The target is a DUF2226 domain-containing protein from the TACK group of archaea; the sequence shown may be just one domain of it. The binder is a nanobody, a single antibody domain that grips with three loops, CDR1, CDR2 and CDR3.

Target sequence: MSMEEKLKNELKALKRKAGITDDLEVVWAPDADSKLSGEVKGKTIYIYESEEEKAVNTLIHEVIDFLVSRALEPYVSLVNAMIKLLNDIAYKRKEETIETIARLLTSQEGR
Starting nanobody sequence: QVQLQESGGGLVAAGGSLRLSCAASGNKHGFYLTGWYRQAPGKERELVASITNHGFTDYADSVKGRFTISRDNAKNTVYLAMASLKPEDTAVYYCAANSNRTLGIGAYYPSLYQYWGQGTQVTVSS

Predicted starting complex, target first:
């Protein structure tokens, strides 16, 4: 059984255990010029380890990384929306302050 | 050296479609975050869409439902498919990427991104 077949079988087993319905795939790329043991690009897991035990352990790590990242995504989206909202509010207050100071410095007092 | 090259810009009639490409070279591994920004004349650069290394996407409200960001790993390329284009979509579109680990928090800010393309002009005529 080739290394790629072993990794695909392991991924299939992990998907069953974890209830993963995503279109998640694995590619064994031991010759890639990478400093990583593996990585996820979209729904494809790339494994750069050449040794079977390390490759399987890397696959497990990347599957867990995918699951955790998916669970966190709604919170990342929420935080980004909050950052934008707070920045918009702060900018609006800045502009109001500038206008107030400008009116004070150029004021024709209540007329 | 990491380089990003945009292509696919041009002149299109309102209601038309374009697909922008951002081809990357020189990166040793995938980017944790890739984004499309645009800058219209006299306006600040704004985030249009972003995609994480896991494929999670985010869109500006003004383009949601009309634009789609996607990735082709084999070509080391990120795309922005633009449909139902409006004159207000007229801008220079920039590709940006971040190789540092991130979940995408702060993706709205251009300073998060290490690498930038030169930009491609999109002009939507009435």
């Amino acid at each position: 059984m080739s290394m790629e077949e072993k990794l695909k079988n392991e991924l299939k087993a992990l998907k069953r255990k974890a209830g993963i319905t995503d279109d998640l795939e694995v590619v064994w790329a031991p010759d890639a010029d990478s400093k990583l043991s593996g990585e996820v690009k979209g729904k494809t897991i790339y494994i750069y380890e050449s040794e079977e035990e390390k490759a399987v352990n890397t696959l497990i790590h990347e599957v867990i990384d995918f699951l955790v990242s998916r669970a966190l995504e709604p919170y990342v989206s929420l935080v980004n929306a909050m950052i934008k909202l707070l920045n918009d509010i702060a900018y609006k207050r800045k502009e109001e302050t500038i206008e107030t100071i400008a009116r004070l410095l150029t004021s024709q007092e209540g007329r | 050296q990491v380089q990003l090259q945009e292509s696919g810009g041009g002149l299109v009639a309102a209601g038309g479609s374009l697909r922008l490409s951002c081809a990357a070279s020189g990166n040793k591994h995938g980017f944790y975050l890739t984004g499309w920004y645009r800058q219209a004349p006299g306006k600040e650069r704004e985030l249009v869409a972003s995609i994480t290394n896991h494929g999670f996407t985010d869109y500006a409200d003004s383009v949601k439902g009309r634009f789609t960001i996607s990735r082709d790993n084999a070509k080391n390329t990120v795309y922005l498919a633009m449909a139902s284009l409006k004159p207000e979509d007229t801008a220079v579109y920039y590709c940006a990427a971040n190789s540092n680990r991130t979940l995408g928090i702060g993706a709205y800010y251009p300073s998060l991104y290490q690498y930038w393309g030169q930009g491609t002009q999109v002009t939507v005529s009435s």

Residues were numbered sequentially along each chain, not by an antibody numbering scheme. The structures and binding changes described here were all computed; none was measured.

The site combined target helices (D65 to V76, then V79 to N87) with a strand region around E39 to Y46 and nearby loops. In the starting model, CDR1 and CDR2 covered the strands and the first helix. Binder K28 formed a salt bridge with target D33, H29 sat against L36, and the backbone of G30 hydrogen-bonded to E39. N53 paired backbone to backbone with G42, H54 nestled among V40, F66 and S69 while hydrogen-bonding to D65, and F56 lay over S69, R70 and E73. Framework residue N73 contacted K41 and Y46. CDR3 covered the later helices: the backbones of G104 and G106 hydrogen-bonded to N80, I105 met V76 and V79, Y108 met K84, and Y109 met I83.

This nanobody was the first template. A mutant predicted to do better became the next template with all its mutations; otherwise the template stayed as it was.

I'd call G30Y + H54F a predicted loser for binding the target. G30 in CDR1 had offered its backbone to E39, and H54 in CDR2 had joined nonpolar contact with a hydrogen bond to D65. The model gave no trustworthy placement for either new residue. One likely factor is that phenylalanine's side chain cannot hydrogen-bond, so F54 could not replace the link to D65. The template was kept.

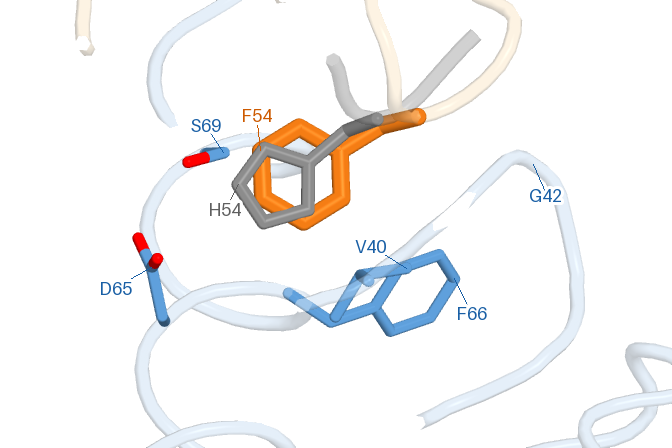
H54F, with the old side chain in gray, the new one in orange and target residues V40, G42, D65, F66 and S69 in blue. Each close-up shows one of several predicted models, with close polar atoms joined by dashes; the text follows the consensus of the predictions, so the two can differ.

Against the target, the T52S + G106F + Y109L variant was predicted to perform worse than the template. T52 in CDR2 had no steady contact to lose. In CDR3, G106 had a backbone bond to N80 and Y109 lay against I83, and neither contact could be confirmed in the mutant. Replacing glycine with bulky phenylalanine may have crowded the loop, though the three mutations were not separated. None was carried forward.

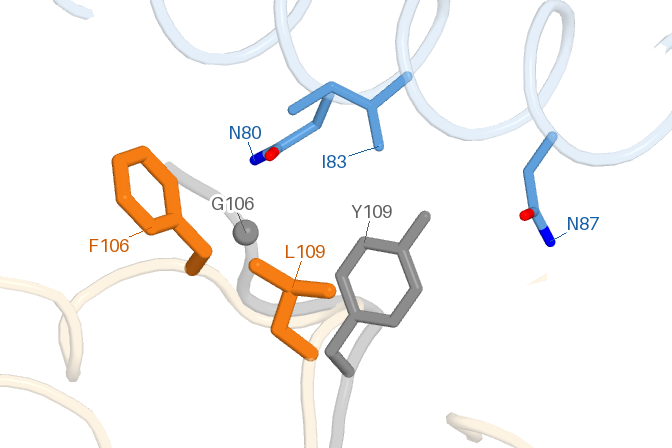
G106F and Y109L, laid onto the earlier design's pose, near target residues N80, I83 and N87.

Flag on H54V + F56W + I105L: possible affinity loss, according to the model. The first two mutations changed CDR2 residues facing the first helix, and the third changed a CDR3 residue seated on V76 and V79. No dependable interface emerged. Valine, like phenylalanine, has no side-chain group to hydrogen-bond with D65, which may have contributed. The template did not change.

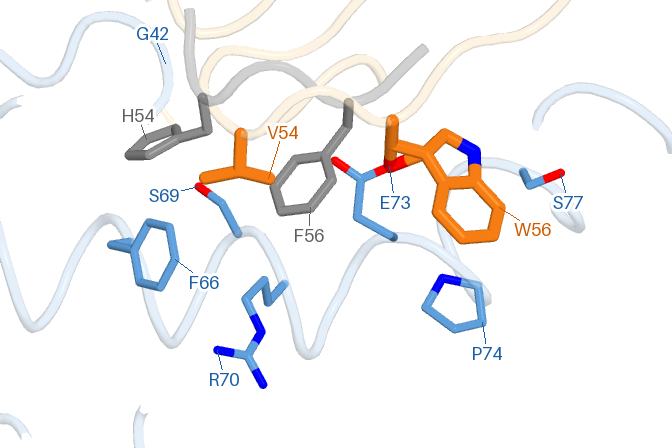
H54V and F56W near target residues G42, F66, S69, R70, E73, P74 and S77.

If F56W + G106N + Y108L were engineered into this binder, the target would be expected to find it a looser partner. Before the change, F56 covered S69, R70 and E73, the G106 backbone reached N80, and Y108 touched K84. The model could not place the replacements reliably. Asparagine, like phenylalanine, adds bulk where glycine had none, a plausible problem at 106. All three mutations were dropped.

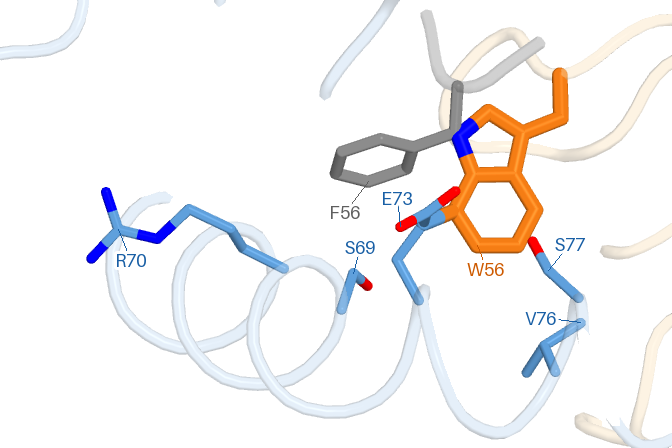
F56W near target residues S69, R70, E73, V76 and S77.

I'd call A107V + Y109F neutral for binding the target, as predicted. Both residues are in CDR3. V107 made the same slight contact with N80 as A107 had, and F109 stayed against I83. Phenylalanine keeps tyrosine's aromatic ring, which probably preserved that nonpolar contact. With no predicted gain, the template stayed.

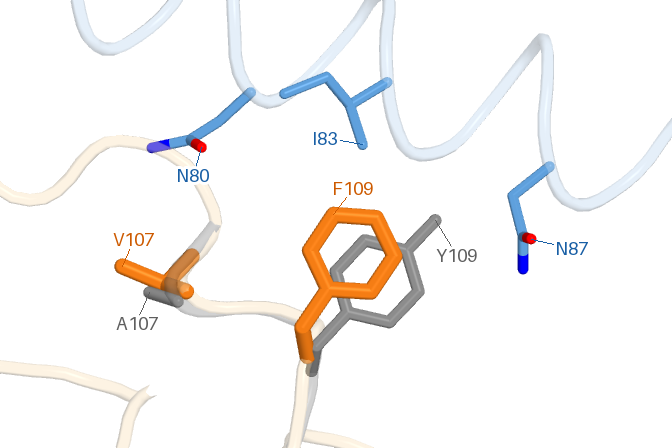
Y109F and A107V near target residues N80, I83 and N87.

Against the target, the G104H + A107H variant was predicted to perform on par with the template. H104 kept the backbone bond to N80, and H107 added a hydrogen bond and closer contact with the same residue. Elsewhere, K28 lost its salt bridge with D33 and I105 let go of V76, while H29 left L36 for S34, E39 and Y48. The gains and losses may have roughly cancelled. Neither histidine was kept.

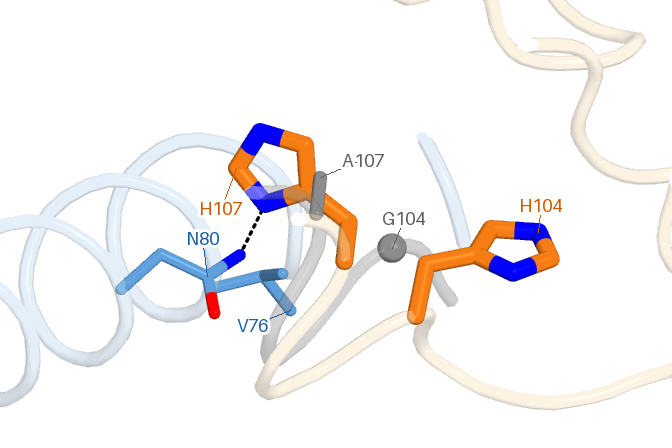
G104H and A107H near target residues V76 and N80.

Flag on G30Y + Y109T: possible affinity loss, by prediction. The mutations sat at opposite ends of the interface, G30 by E39 and Y109 by I83, and neither new residue had a reliable position. Threonine is much smaller than tyrosine and has no ring, so it probably covered I83 less well. G30Y had now appeared in two losing mutants, but never alone. The template was retained.

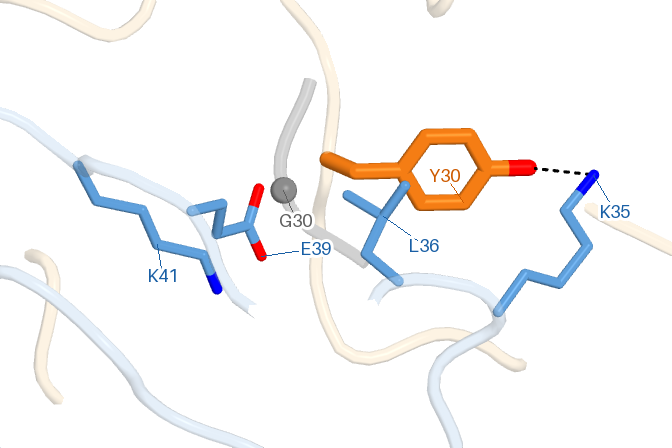
G30Y near target residues K35, L36, E39 and K41.

If N53S + L103F + G104P were engineered into this binder, the model expects that the target would find it a looser partner. N53 had paired with G42 through its backbone, L103 had only brushed L72 and V76, and G104 had used its backbone to hold N80. None of these could be seen with confidence afterward. Proline's ring restricts the backbone, which may have suited position 104 poorly. The mutations were set aside.

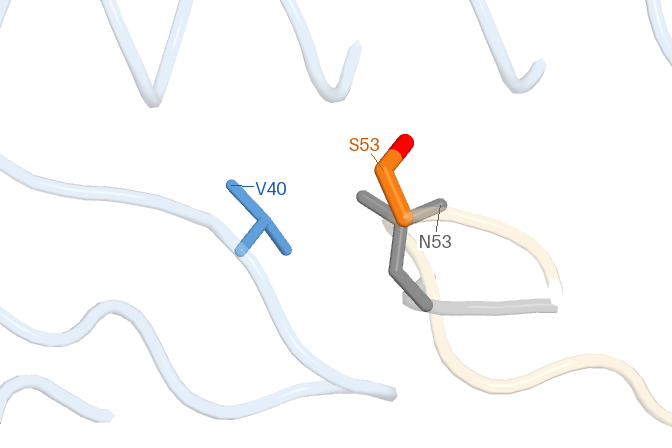
N53S near target residue V40.

I'd call G106L + Y108G + Y109L a loser for binding the target, in the model's view. All three altered the part of CDR3 that had met N80, I83 and K84, and the model offered no convincing replacement contacts. Y108G removed a whole side chain from beside K84, a likely cost, but the mutant cannot show which change mattered most. The template stood.

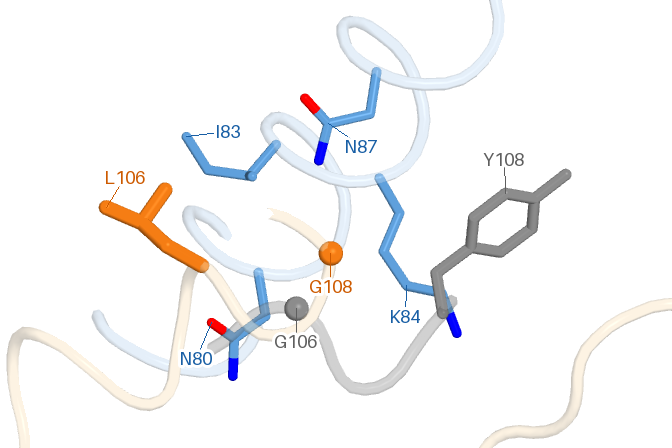
G106L and Y108G near target residues N80, I83, K84 and N87.

Against the target, the Y32H + A107V + P110E variant was predicted to perform better than the template. The new residues themselves explain little: positions 32 and 110 had no steady target contact before or after, and V107 still met N80 only lightly. Around them, H29 moved from L36 to S34 and Y48, and the N53 side chain gained a hydrogen bond to the backbone of V40. K28 lost D33, and H54 lost F66. The contacts do not show which mutation helped. All three entered the new template.

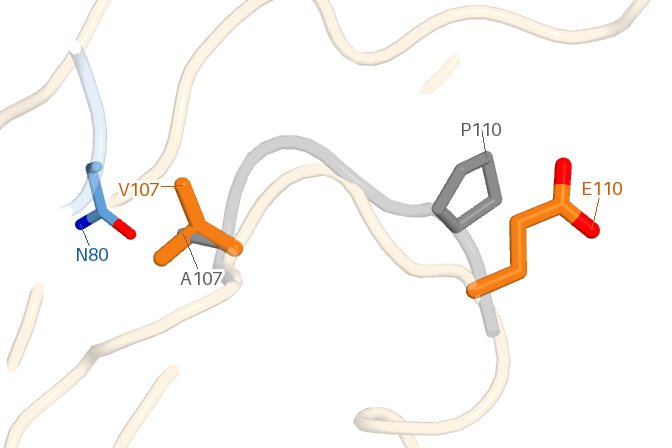
A107V and P110E near target residue N80.

Flag on F56I + Y108L: possible affinity loss, and a large one by prediction. In the current template, F56 covered S69, R70 and E73, while Y108 met N80 and K84. Neither replacement was placed with confidence. Isoleucine branches close to the backbone, so its shape may have been awkward at 56, but the pair was not separated. The template kept F56 and Y108.

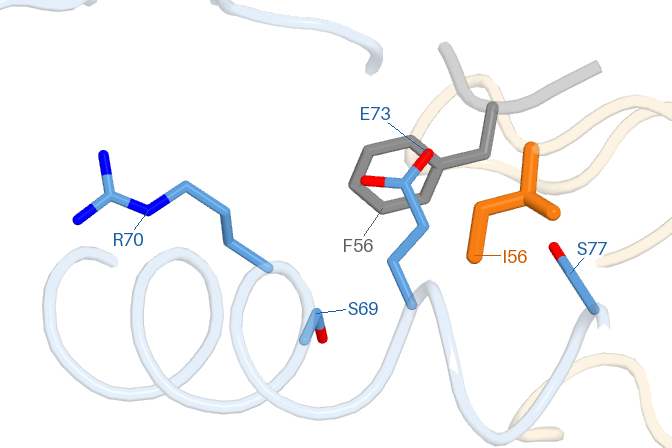
F56I near target residues S69, R70, E73 and S77.

If D58N + R101T + G104A were engineered into this binder, the target would be expected to find it a far looser partner. D58 had made slight contact with N80, R101 had grazed H61, and the G104 backbone had bonded to N80. The model lost track of all three. D58N removed a negative charge near a lysine-bearing helix, one possible reason. The template did not move.

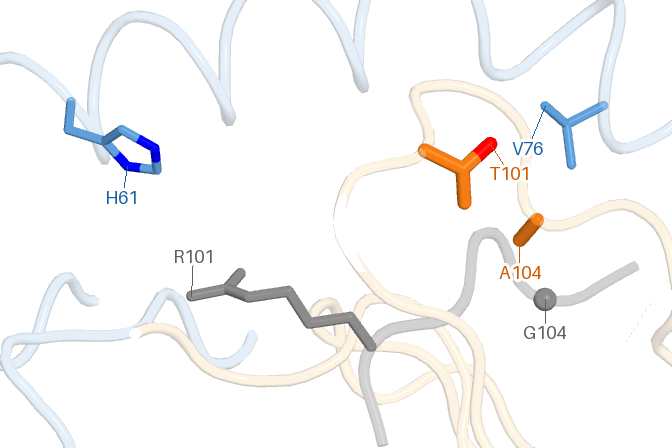
G104A and R101T near target residues H61 and V76.

I'd call G55D + N100L a predicted winner for binding the target. D55 in CDR2 came to rest against G42, where G55 had made no steady contact; position 100 in CDR3 had none before or after. G42 lies between K41 and K43, so a negative charge nearby may have been favorable, although no salt bridge appeared. N100L's share is unknown. Both mutations joined the template.

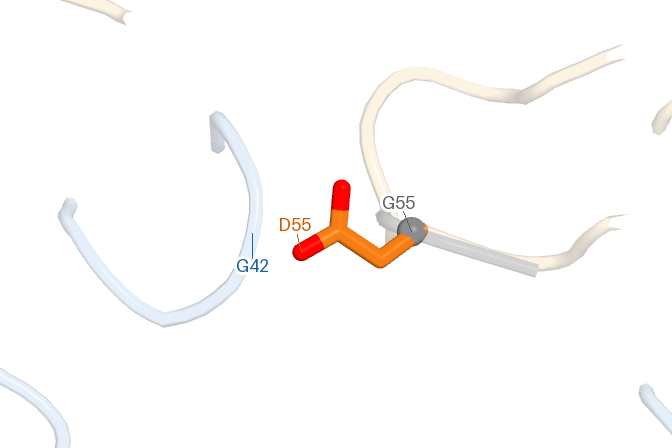
G55D near target residue G42.

Against the target, the F56L + N98S + Y108M variant was predicted to perform better than the template. L56 kept E73 and reached V76, giving up S69 and R70. M108 held N80 and K84 and added I83, while position 98 stayed out of contact. Elsewhere, D58 formed a salt bridge with K84, and L103 settled on L72. Leucine and methionine are flexible and nonpolar, which may have helped them fit these helices. The whole set was carried forward, with no single mutation earning the credit.

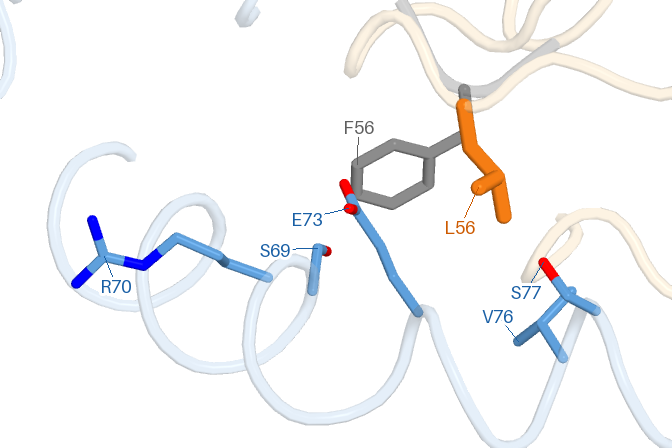
F56L near target residues S69, R70, E73, V76 and S77.

Flag on D55S + D58S + G106W: possible affinity loss, predicted to be large. D55 had touched G42, D58 had paired with K84, and the G106 backbone had held N80. None of the new residues had a dependable position. The two serines removed two negative charges from a lysine-bearing surface, a probable handicap, though tryptophan's bulk could also have contributed. The template was unchanged.

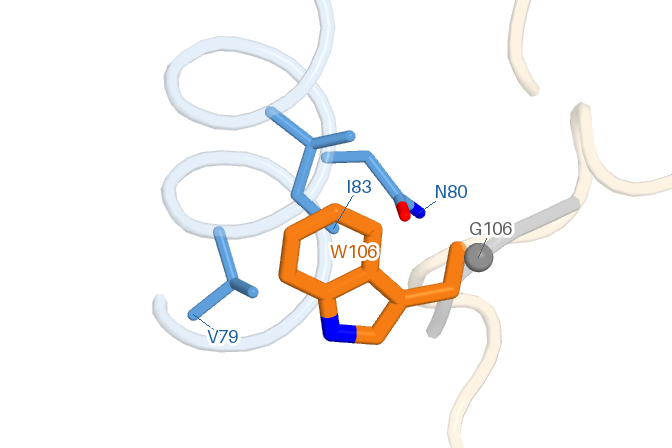
G106W, laid onto the earlier design's pose, near target residues V79, N80 and I83.

If H54Y + L56F were engineered into this binder, the target would be expected to find it a looser partner. Here the contacts were clear. Y54 kept V40, S69 and the hydrogen bond to D65, but lost the one to S69. F56, the original residue, kept E73 but not V76. H29 gave up S34 and Y48 for K35, and G30 lost its backbone bond to E39. Tyrosine's greater size may have disturbed the fit. H54 and L56 stayed in the template.

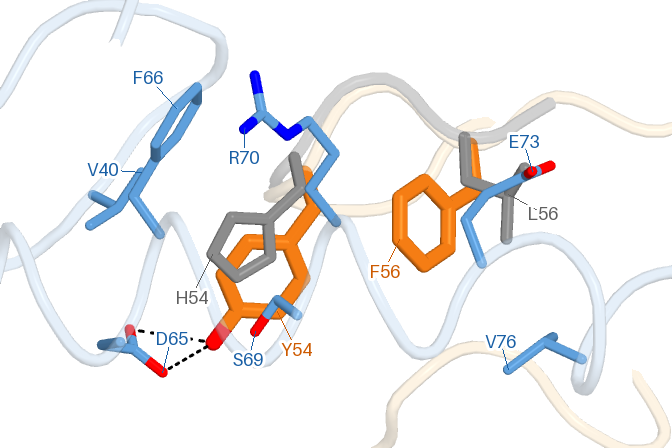
H54Y and L56F near target residues V40, D65, F66, S69, R70, E73 and V76.

I'd call G30V + G106W a loser for binding the target, again by prediction. W106 kept the backbone bond to N80 and even gained I83, yet V30 had no steady contact and the bond from position 30 to E39 was gone. K28 found D31, and H29 traded S34 and Y48 for L36 and E39, while L103 left L72. Valine's added bulk may have shifted CDR1. Both glycines remained.

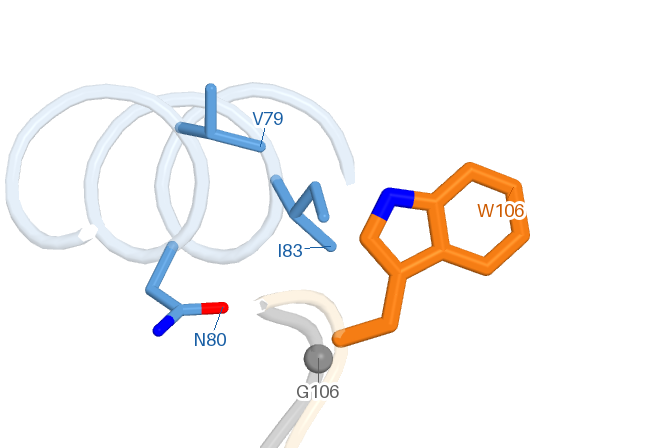
G106W near target residues V79, N80 and I83.

Against the target, the D55F + D58Q + L103F variant was predicted to perform far worse than the template. It replaced the residues that had met G42, K84 and L72, and the model found no reliable substitute for those contacts. Glutamine is polar but uncharged, so it could not restore D58's salt bridge with K84. The other two changes may also have hurt. Nothing was carried forward.

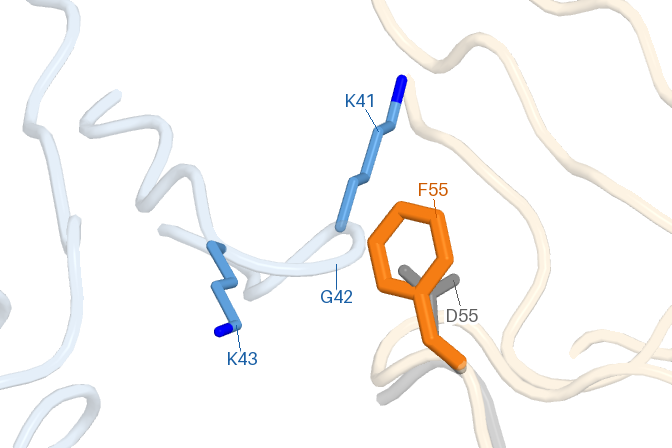
D55F, laid onto the earlier design's pose, near target residues K41, G42 and K43.

Flag on Y59W + L103A + Y109K: possible affinity loss, and a large one in the model. Y59 had used its backbone to bond with K84, L103 had covered L72, and Y109 had combined contact with I83 and a hydrogen bond to N87. No trustworthy version of these survived. A charged lysine is a poor match for nonpolar I83, a likely contributor. The template stayed in place.

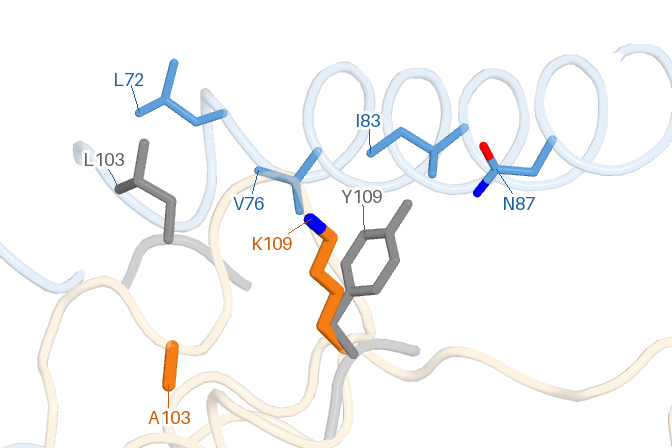
Y109K and L103A, laid onto the earlier design's pose, near target residues L72, V76, I83 and N87.

The overall best was therefore the mutant that introduced F56L + N98S + Y108M. Relative to the start, it carried Y32H + G55D + F56L + N98S + N100L + A107V + Y108M + P110E, and it was predicted to bind far better.

Final nanobody sequence: QVQLQESGGGLVAAGGSLRLSCAASGNKHGFHLTGWYRQAPGKERELVASITNHDLTDYADSVKGRFTISRDNAKNTVYLAMASLKPEDTAVYYCAASSLRTLGIGVMYESLYQYWGQGTQVTVSS

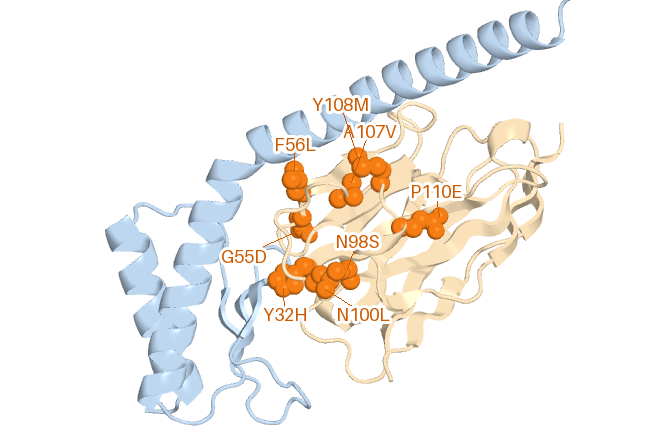
The whole final complex, with the target in pale blue, the binder in pale orange and the side chains that differ from the start as orange spheres.

What does this target want from a binder? On the strand side, the predictions favor keeping G30, whose backbone meets E39; tyrosine and valine there appeared only in losing mutants. They also favor N53 by V40 and G42, and H54, which combines nonpolar contact with hydrogen bonds to D65 and S69. Phenylalanine, valine and tyrosine at 54 all came with predicted losses, always in company. An acid at 55 looks useful beside G42, and an acid at 58 can pair with K84. Mutants that removed those charges did badly, though other changes came with them.

On the helix side, the predictions favor flexible nonpolar residues at 56 and 108: leucine toward E73 and V76, and methionine along N80, I83 and K84. Being nonpolar is not enough, since isoleucine at 56 and leucine at 108 appeared in losing mutants. L103 and I105 suit the nonpolar patch of L72, V76 and V79; the alternatives tried at each lost, but never alone. At 109, an aromatic ring over I83 seems best, with tyrosine also reaching N87. Phenylalanine was tolerated there, while mutants with leucine, threonine or lysine fared worse.

Finally, take care with the CDR3 glycines. Every mutant that filled position 106 was predicted to lose, even one that kept the backbone bond to N80. Position 104 is less clear-cut: histidine was tolerated, while proline and alanine appeared only in losing combinations. Several helpful mutations, including Y32H and P110E, never touched the target in the model, so their contribution remains unexplained. The safest reading is to preserve the backbone contacts, match acids to the lysines and fit nonpolar side chains to the helices, then let experiments decide whether the predictions hold.